The target is a protein from Asterozoa, the sea stars and brittle stars, that contains a domain of the ubiquitin-like protease family. Its binding site combines a hydrophobic patch formed by helices with neighbouring strands and loops, and charged residues lie around the rim.

Target sequence: MAASSEQKVLSYHDTLLRNSDLQLLDGPRWLNDKLISFAFEYFEYDKFKDLAGKVAFVSPEVTQCIKLSRDDEVAIFLDPLDLSSKDFVFLAVNDHHCQDSAGGSHWSLLIFDRTDNKFSHYDSSGSMNQGSAMILCCKLHPFLKASGEITLVAEECPQQDNGYDCGLYVICVAEHLCQQMIDGNTEPLRQKVTGKTVQDKRTELKTLIHNLAREGTR

The starting design, a 63-residue minibinder: MRRFRVRGTKLTKILIYLFKRRGINLKVEKDPDTLVIESVEDPSLYQYLYLYKDYFEDYEFDD

The predicted pose of the binder on its target:
Amino acid sequence: MAASSEQKVLSYHDTLLRNSDLQLLDGPRWLNDKLISFAFEYFEYDKFKDLAGKVAFVSPEVTQCIKLSRDDEVAIFLDPLDLSSKDFVFLAVNDHHCQDSAGGSHWSLLIFDRTDNKFSHYDSSGSMNQGSAMILCCKLHPFLKASGEITLVAEECPQQDNGYDCGLYVICVAEHLCQQMIDGNTEPLRQKVTGKTVQDKRTELKTLIHNLAREGTR
Amino acid sequence: MRRFRVRGTKLTKILIYLFKRRGINLKVEKDPDTLVIESVEDPSLYQYLYLYKDYFEDYEFDD
């Protein structure tokens, strides 16, 4: 039982997924940082690789290290990311206080847009992850080399109707926004990211992970 | 002296640099896909490994 849950399923760039990670896709379960990290790396190295010169995806683990870093050490985590060269920076924001609501973590999406010179925050469960997003904006801003004051906009975002889908909303919203950069589609998020889309994404991710794992064993 | 292996990710390389900058005496050898770390037994190293344990996957001691 414990040995099978620890069994490695997929090694994908920096992300290592085990059976226990994949089981979280079998709802109604919260996603962990490893699943979001996998999705961001899949976007970066495969699905949206043509955006790699313009878009940075910062893994949830690195984002948490930035958030918790001492002021005199934050550069150690930020300098290697070369954020000043990017037009867009995508981050997954975690609020440790989400444990009180549905017994799980709360995830939201923070994006810096250099052209508009603003941070956009997409939160599928109310609006209260805004404080954690602002903390990150303050730490990131000096390393973006952006002019002026920090602007953080709470964007309209499809709202989850349960306590555990927030990680899927992060992935689906990030995917939609990246797709818009490629094809120029101006469809609103509310039309493309729905409860059905989010539920389908769980199956889609499981299939993708299994396909990638099968290719690695050959 | 203790030896241990960690997955060689961008984050683990950054954390090892942080440990060195904080004065922890350690040596790092590259092995395919892993970092092999040798250190004099230093309580500070174990405290930092515990603090960041969620980011050091495939963490094991070579005893």

All structures and binding outcomes here are computed predictions, with no laboratory measurement behind them.

At the start, the binder's first helix lays Leu11, Ile14 and Leu15 against the patch, which includes target Val62, Ile76 and Phe77. Binder Arg7 hydrogen-bonds to target Ser11 and the nearby backbone, while binder Glu57 and Asp58 pair with basic residues. Each variant is built on the best design so far, the current lead, and compared with it.

What does p.Leu18Val do in the binder's first helix? Predicted affinity is lower. Leucine rests against target Glu73, whereas the valine variant cannot be placed on the target with confidence. Valine is shorter and branches close to the backbone, so it may both reach less far and suit the helix less well.

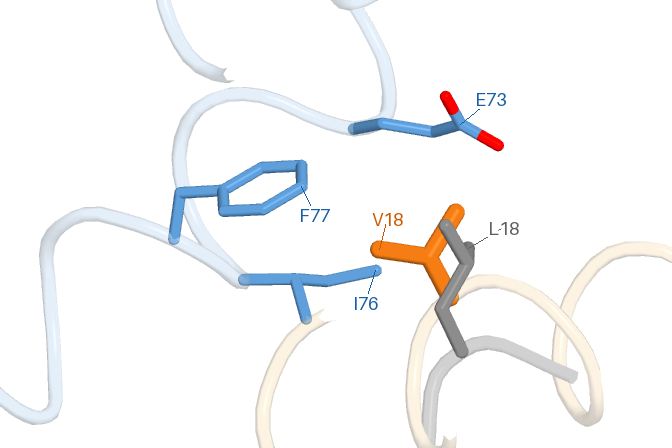
The p.Leu18Val change, with the old side chain in gray, the new one in orange, and target Glu73, Ile76 and Phe77 in blue. Throughout, dashed lines are the polar contacts of just the one model drawn; some don't hold up in repeat predictions, and the text doesn't count them.

How does p.Ile14Met, one helical turn earlier, fare? This variant is expected to be a stronger binder and becomes the current lead. Isoleucine touches target Ile76, Phe77 and Pro80, and methionine trades Ile76 for Val62, suggesting that its flexible chain settles better into the patch. Elsewhere, binder Arg21 gains a hydrogen bond to the backbone of target Asp72, while binder Leu11 loses contact with target Cys65 and Phe77.

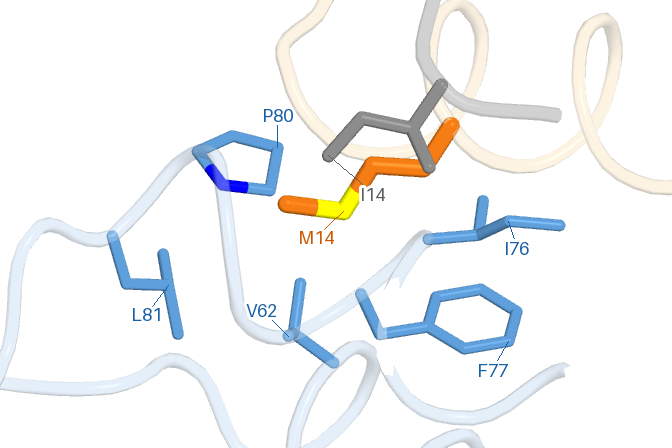
The p.Ile14Met change beside target Val62, Ile76, Phe77, Pro80 and Leu81.

What about p.Leu11Tyr, near the start of that helix? The predicted effect is strongly negative. Leucine sits against target Glu61 and Val62, and with tyrosine there is no reliable model of the complex. The large ring and its polar hydroxyl probably do not fit the space that leucine fills.

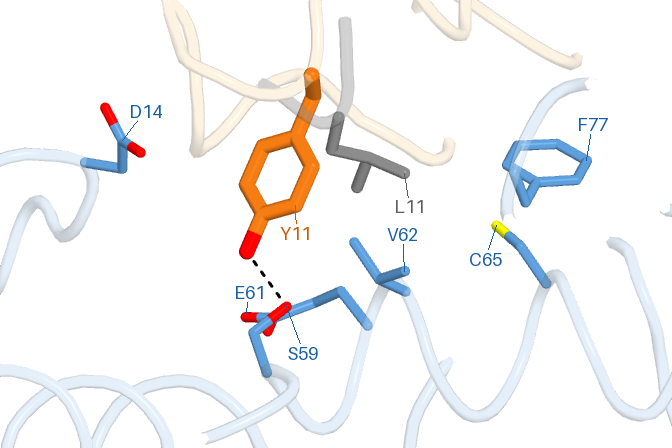
The p.Leu11Tyr change among target residues including Glu61, Val62, Cys65 and Phe77.

What happens when p.Glu57Met removes a charge from the binder's C-terminal loop? Predicted affinity is about the same, so the change is not kept. In the current lead, glutamate leans on target Leu16 and no longer has its initial salt bridge to target Lys34. Methionine only grazes these residues and their neighbours, apparently giving up little and adding little.

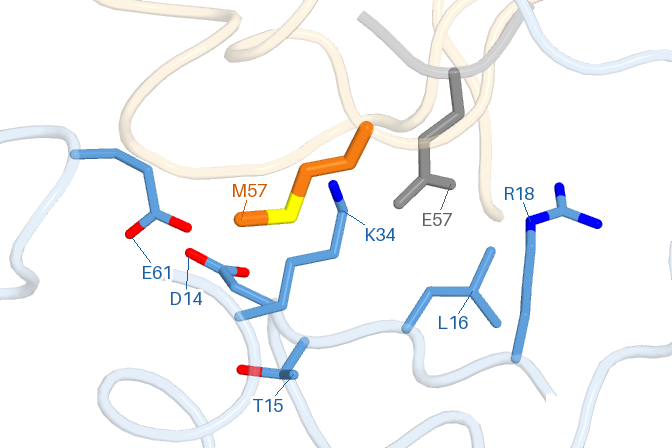
The p.Glu57Met change near target Asp14, Thr15, Leu16, Arg18, Lys34 and Glu61.

How does the design respond to p.Arg21Gly, late in the first helix? The predicted effect is neutral, and arginine stays. It lies against target Ile76 and hydrogen-bonds to the backbone of target Asp72, while glycine makes no lasting contact. These interactions at the rim may be worth little, perhaps because water competes for them.

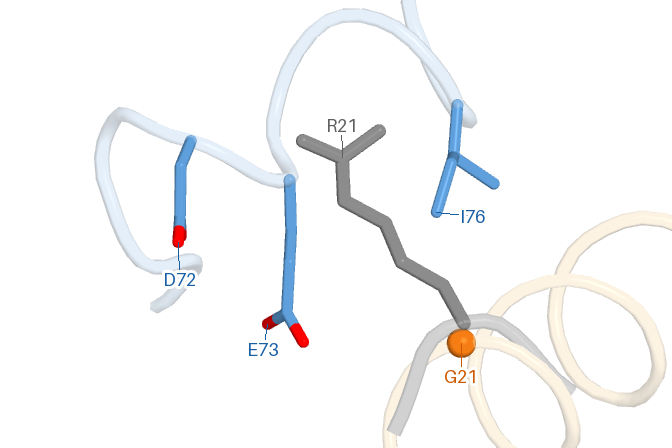
The p.Arg21Gly change with target Asp72, Glu73 and Ile76.

What comes of combining p.Leu15Ala, p.Arg22Trp, p.Asp54Leu and p.Glu57Lys? The variant is expected to be a much weaker binder, and how it would sit on the target is uncertain. In the current lead's first helix, Leu15 touches target Phe77 and Arg22 forms a salt bridge with target Glu73. Binder Asp54, in the second helix, brushes target Lys34, and binder Glu57 meets target Leu16. Lost packing, a lost salt bridge and a positive charge near target Lys34 could all contribute, but their effects cannot be separated.

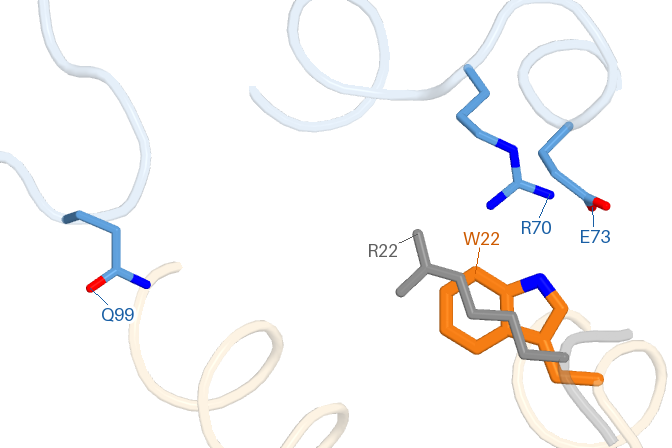
The p.Arg22Trp change with target Arg70, Glu73 and Gln99.

What does an aromatic ring do in the first helix, with p.Leu18Phe? Predicted affinity is lower. Leucine now touches target Glu73, Ile76 and Phe77, and so does phenylalanine. Binder Arg21 loses its hydrogen bond to target Asp72, but the glycine variant sheds that bond without a penalty, so the contacts do not explain the result. Since valine also fares worse, this position may prefer leucine's particular shape.

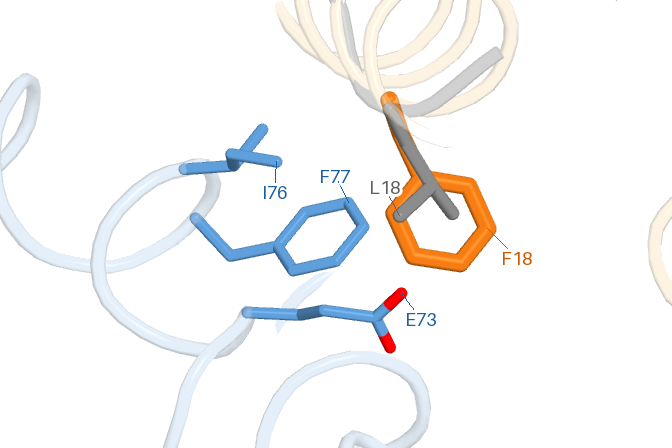
The p.Leu18Phe change facing target Glu73, Ile76 and Phe77.

Does p.Leu51Phe, in the second helix, make a difference? Predicted affinity hardly moves, and the current lead stands. Leucine touches target Asp100, while phenylalanine finds no consistent partner. A hydrophobic side chain against a charged loop residue probably offers little to lose.

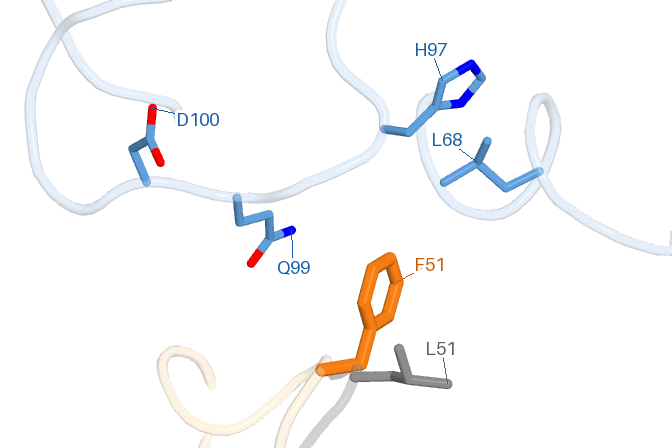
The p.Leu51Phe change near target Leu68, His97, Gln99 and Asp100.

What if p.Glu57Asp shortens an acidic side chain in the binder's loop? The predicted effect is positive, making this the current lead. Glutamate's packing against target Leu16 gives way to a salt bridge between aspartate and target Lys34. Binder Asp58 also regains a salt bridge with target Lys8, and binder Leu11 again touches target Phe77. Both of those shifts also occur in the neutral methionine variant, so the Lys34 pairing is the likelier explanation.

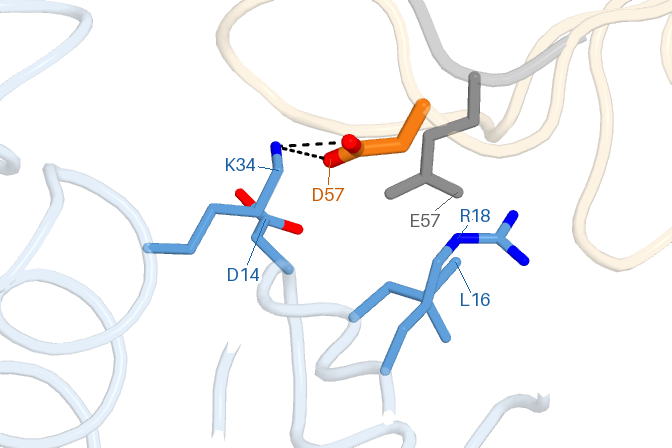
The p.Glu57Asp change beside target Asp14, Leu16, Arg18 and Lys34.

How does p.Gln47Glu play out in the second helix? The variant is expected to bind about as well as the current lead and is set aside. Neither side chain holds a contact with the target, so the new charge presumably sits too far away to matter.

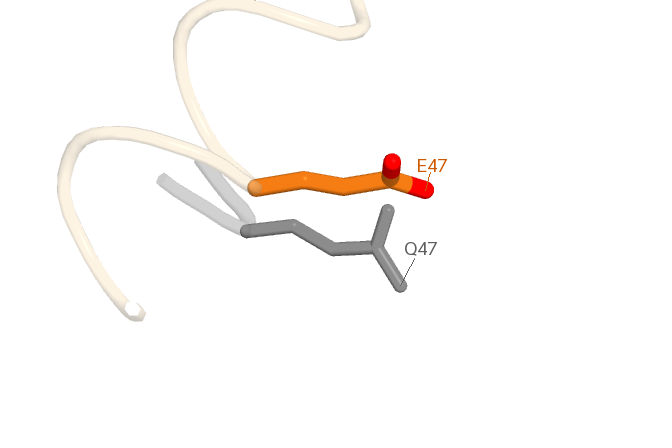
The p.Gln47Glu change, with no target residue close enough to draw.

What is the joint effect of p.Tyr17Glu, p.Arg21His, p.Leu26Ile and p.Tyr59Leu? Predicted affinity is higher, and all four changes are carried forward. In the first helix, Tyr17 rests on target Ile76, which glutamate only skims. Binder His21, like the arginine before it, hydrogen-bonds to target Asp72 and touches target Ile76, and it adds packing against target Glu73. Binder positions 26, in the second strand, and 59, in the loop, have no persistent target contact before or after. Histidine's fit is a plausible contributor, but no variant tests it alone.

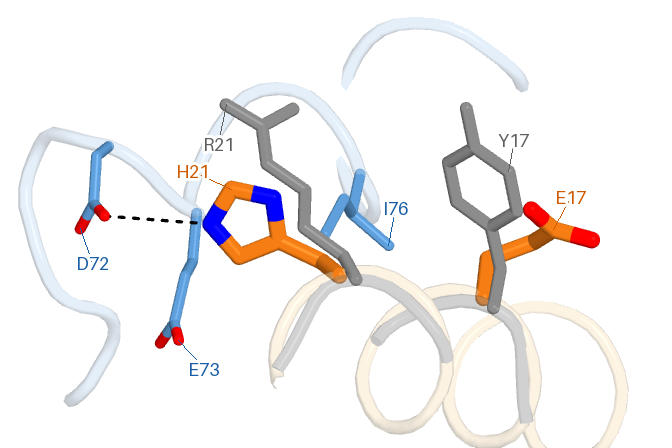
The p.Arg21His and p.Tyr17Glu changes with target Asp72, Glu73 and Ile76.

How does the first helix take p.Leu11Trp, p.Met14Phe, p.Leu18Asp and p.Arg22Glu together? Predicted affinity is far lower, and no trustworthy bound arrangement emerges. Beforehand, binder Leu11 meets target Glu61 and Val62, and binder Met14 spans target Val62, Phe77, Pro80 and Leu81. Binder Leu18 and Arg22 both engage target Glu73, the latter through a salt bridge. The bulky rings may crowd the patch and the new acids may repel Glu73, though no single change can be blamed.

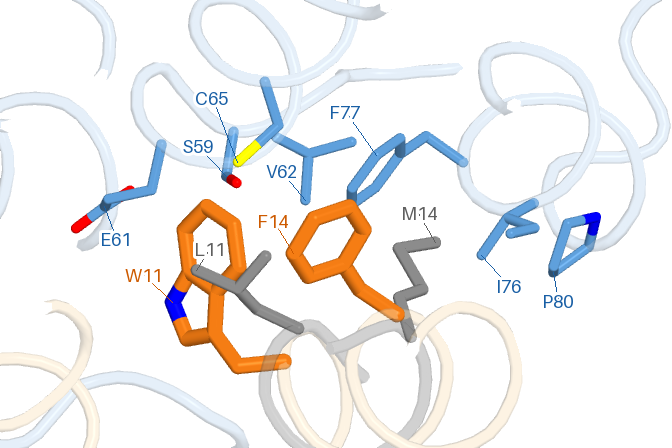
The p.Met14Phe and p.Leu11Trp changes, laid onto the earlier design's pose, near target residues including Glu61, Val62, Phe77 and Pro80.

What follows when p.Tyr55Phe removes a hydroxyl from the second helix? The variant is expected to be a weaker binder. Tyrosine lies against target Glu61, and phenylalanine keeps that contact while adding target Cys65. The hydroxyl may suit these partly acidic surroundings, although no modelled hydrogen bond accounts for the loss.

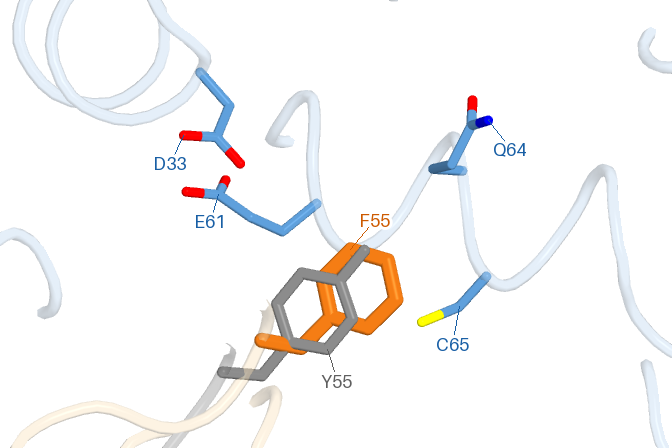
The p.Tyr55Phe change beside target Asp33, Glu61, Gln64 and Cys65.

And what of a larger ring at the same position, with p.Tyr55Trp? The predicted effect is negative here too, so tyrosine stays. Tryptophan likewise touches target Cys65 as well as Glu61. Extra contact need not mean a better fit, and both results suggest a preference for tyrosine's combination of size and polar tip.

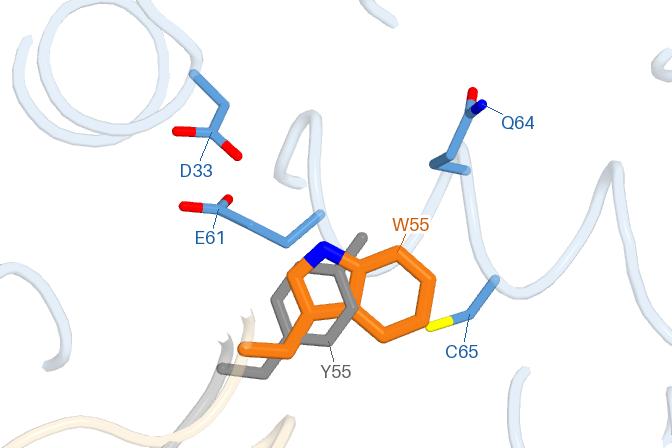
The p.Tyr55Trp change beside target Asp33, Glu61, Gln64 and Cys65.

Where do p.Gly8Ala, p.Tyr50Glu and p.Leu51Gln leave the design? It is expected to be a stronger binder and takes over as the current lead. Binder position 8, in a loop, only brushes target Asp14 with either residue. In the second helix, position 50 stays clear of the target, and position 51 swaps packing against target Asp100 for a glancing contact with target Gln99. These contacts do not explain the gain, and the credit belongs to the group.

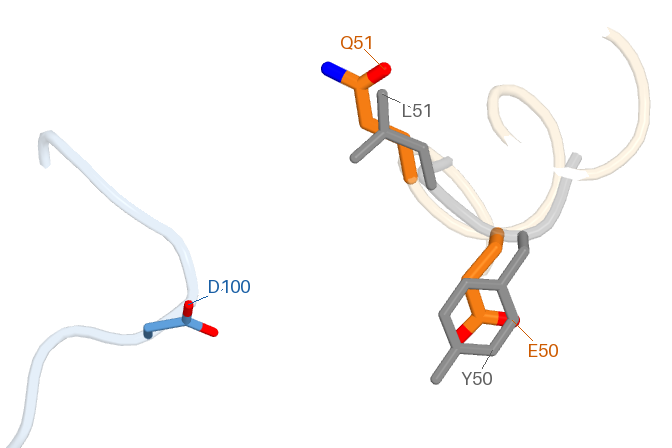
The p.Leu51Gln and p.Tyr50Glu changes with target Asp100.

That variant is the best overall, with a confidently modelled interface and a far higher predicted affinity than the starting design. It carries p.Gly8Ala, p.Ile14Met, p.Tyr17Glu, p.Arg21His, p.Leu26Ile, p.Tyr50Glu, p.Leu51Gln, p.Glu57Asp and p.Tyr59Leu.

Final sequence: MRRFRVRATKLTKMLIELFKHRGINIKVEKDPDTLVIESVEDPSLYQYLEQYKDYFDDLEFDD

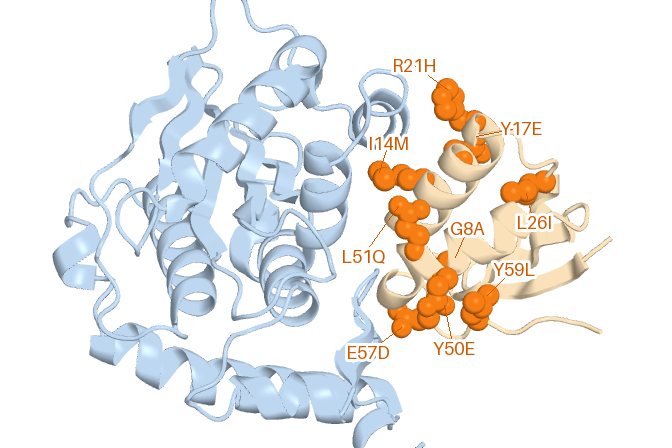
The final complex, with the target in pale blue, the binder in pale orange, and side chains that differ from the start as orange spheres.

For this target, the predictions favor a helix that presents nonaromatic, hydrophobic side chains to the patch formed by target Val62, Ile76, Phe77, Pro80 and Leu81. Binder Leu11, Met14, Leu15 and Leu18 make up that face, with flexible methionine preferred to isoleucine at 14. On the second helix, tyrosine at 55 suits the surface around target Glu61 better than phenylalanine or tryptophan does.

Around this core, the favored design matches the target's charges. Binder Asp57 pairs with target Arg18 and Lys34, binder Asp58 with target Lys8 and Arg18, and binder Arg22 with target Glu73. Binder Arg7 and the backbone of binder Lys10 hydrogen-bond to the target stretch from Ser11 to Asp14, though no variant tests them. Binder positions 21, 47 and 51 look more forgiving.

The predictions argue against tyrosine at binder position 11 and against valine or phenylalanine at 18. With less certainty, since the evidence comes from combined changes, they also discourage adding other large rings at 11 and 14, trimming Leu15, and placing like charges opposite target Glu73 or Lys34.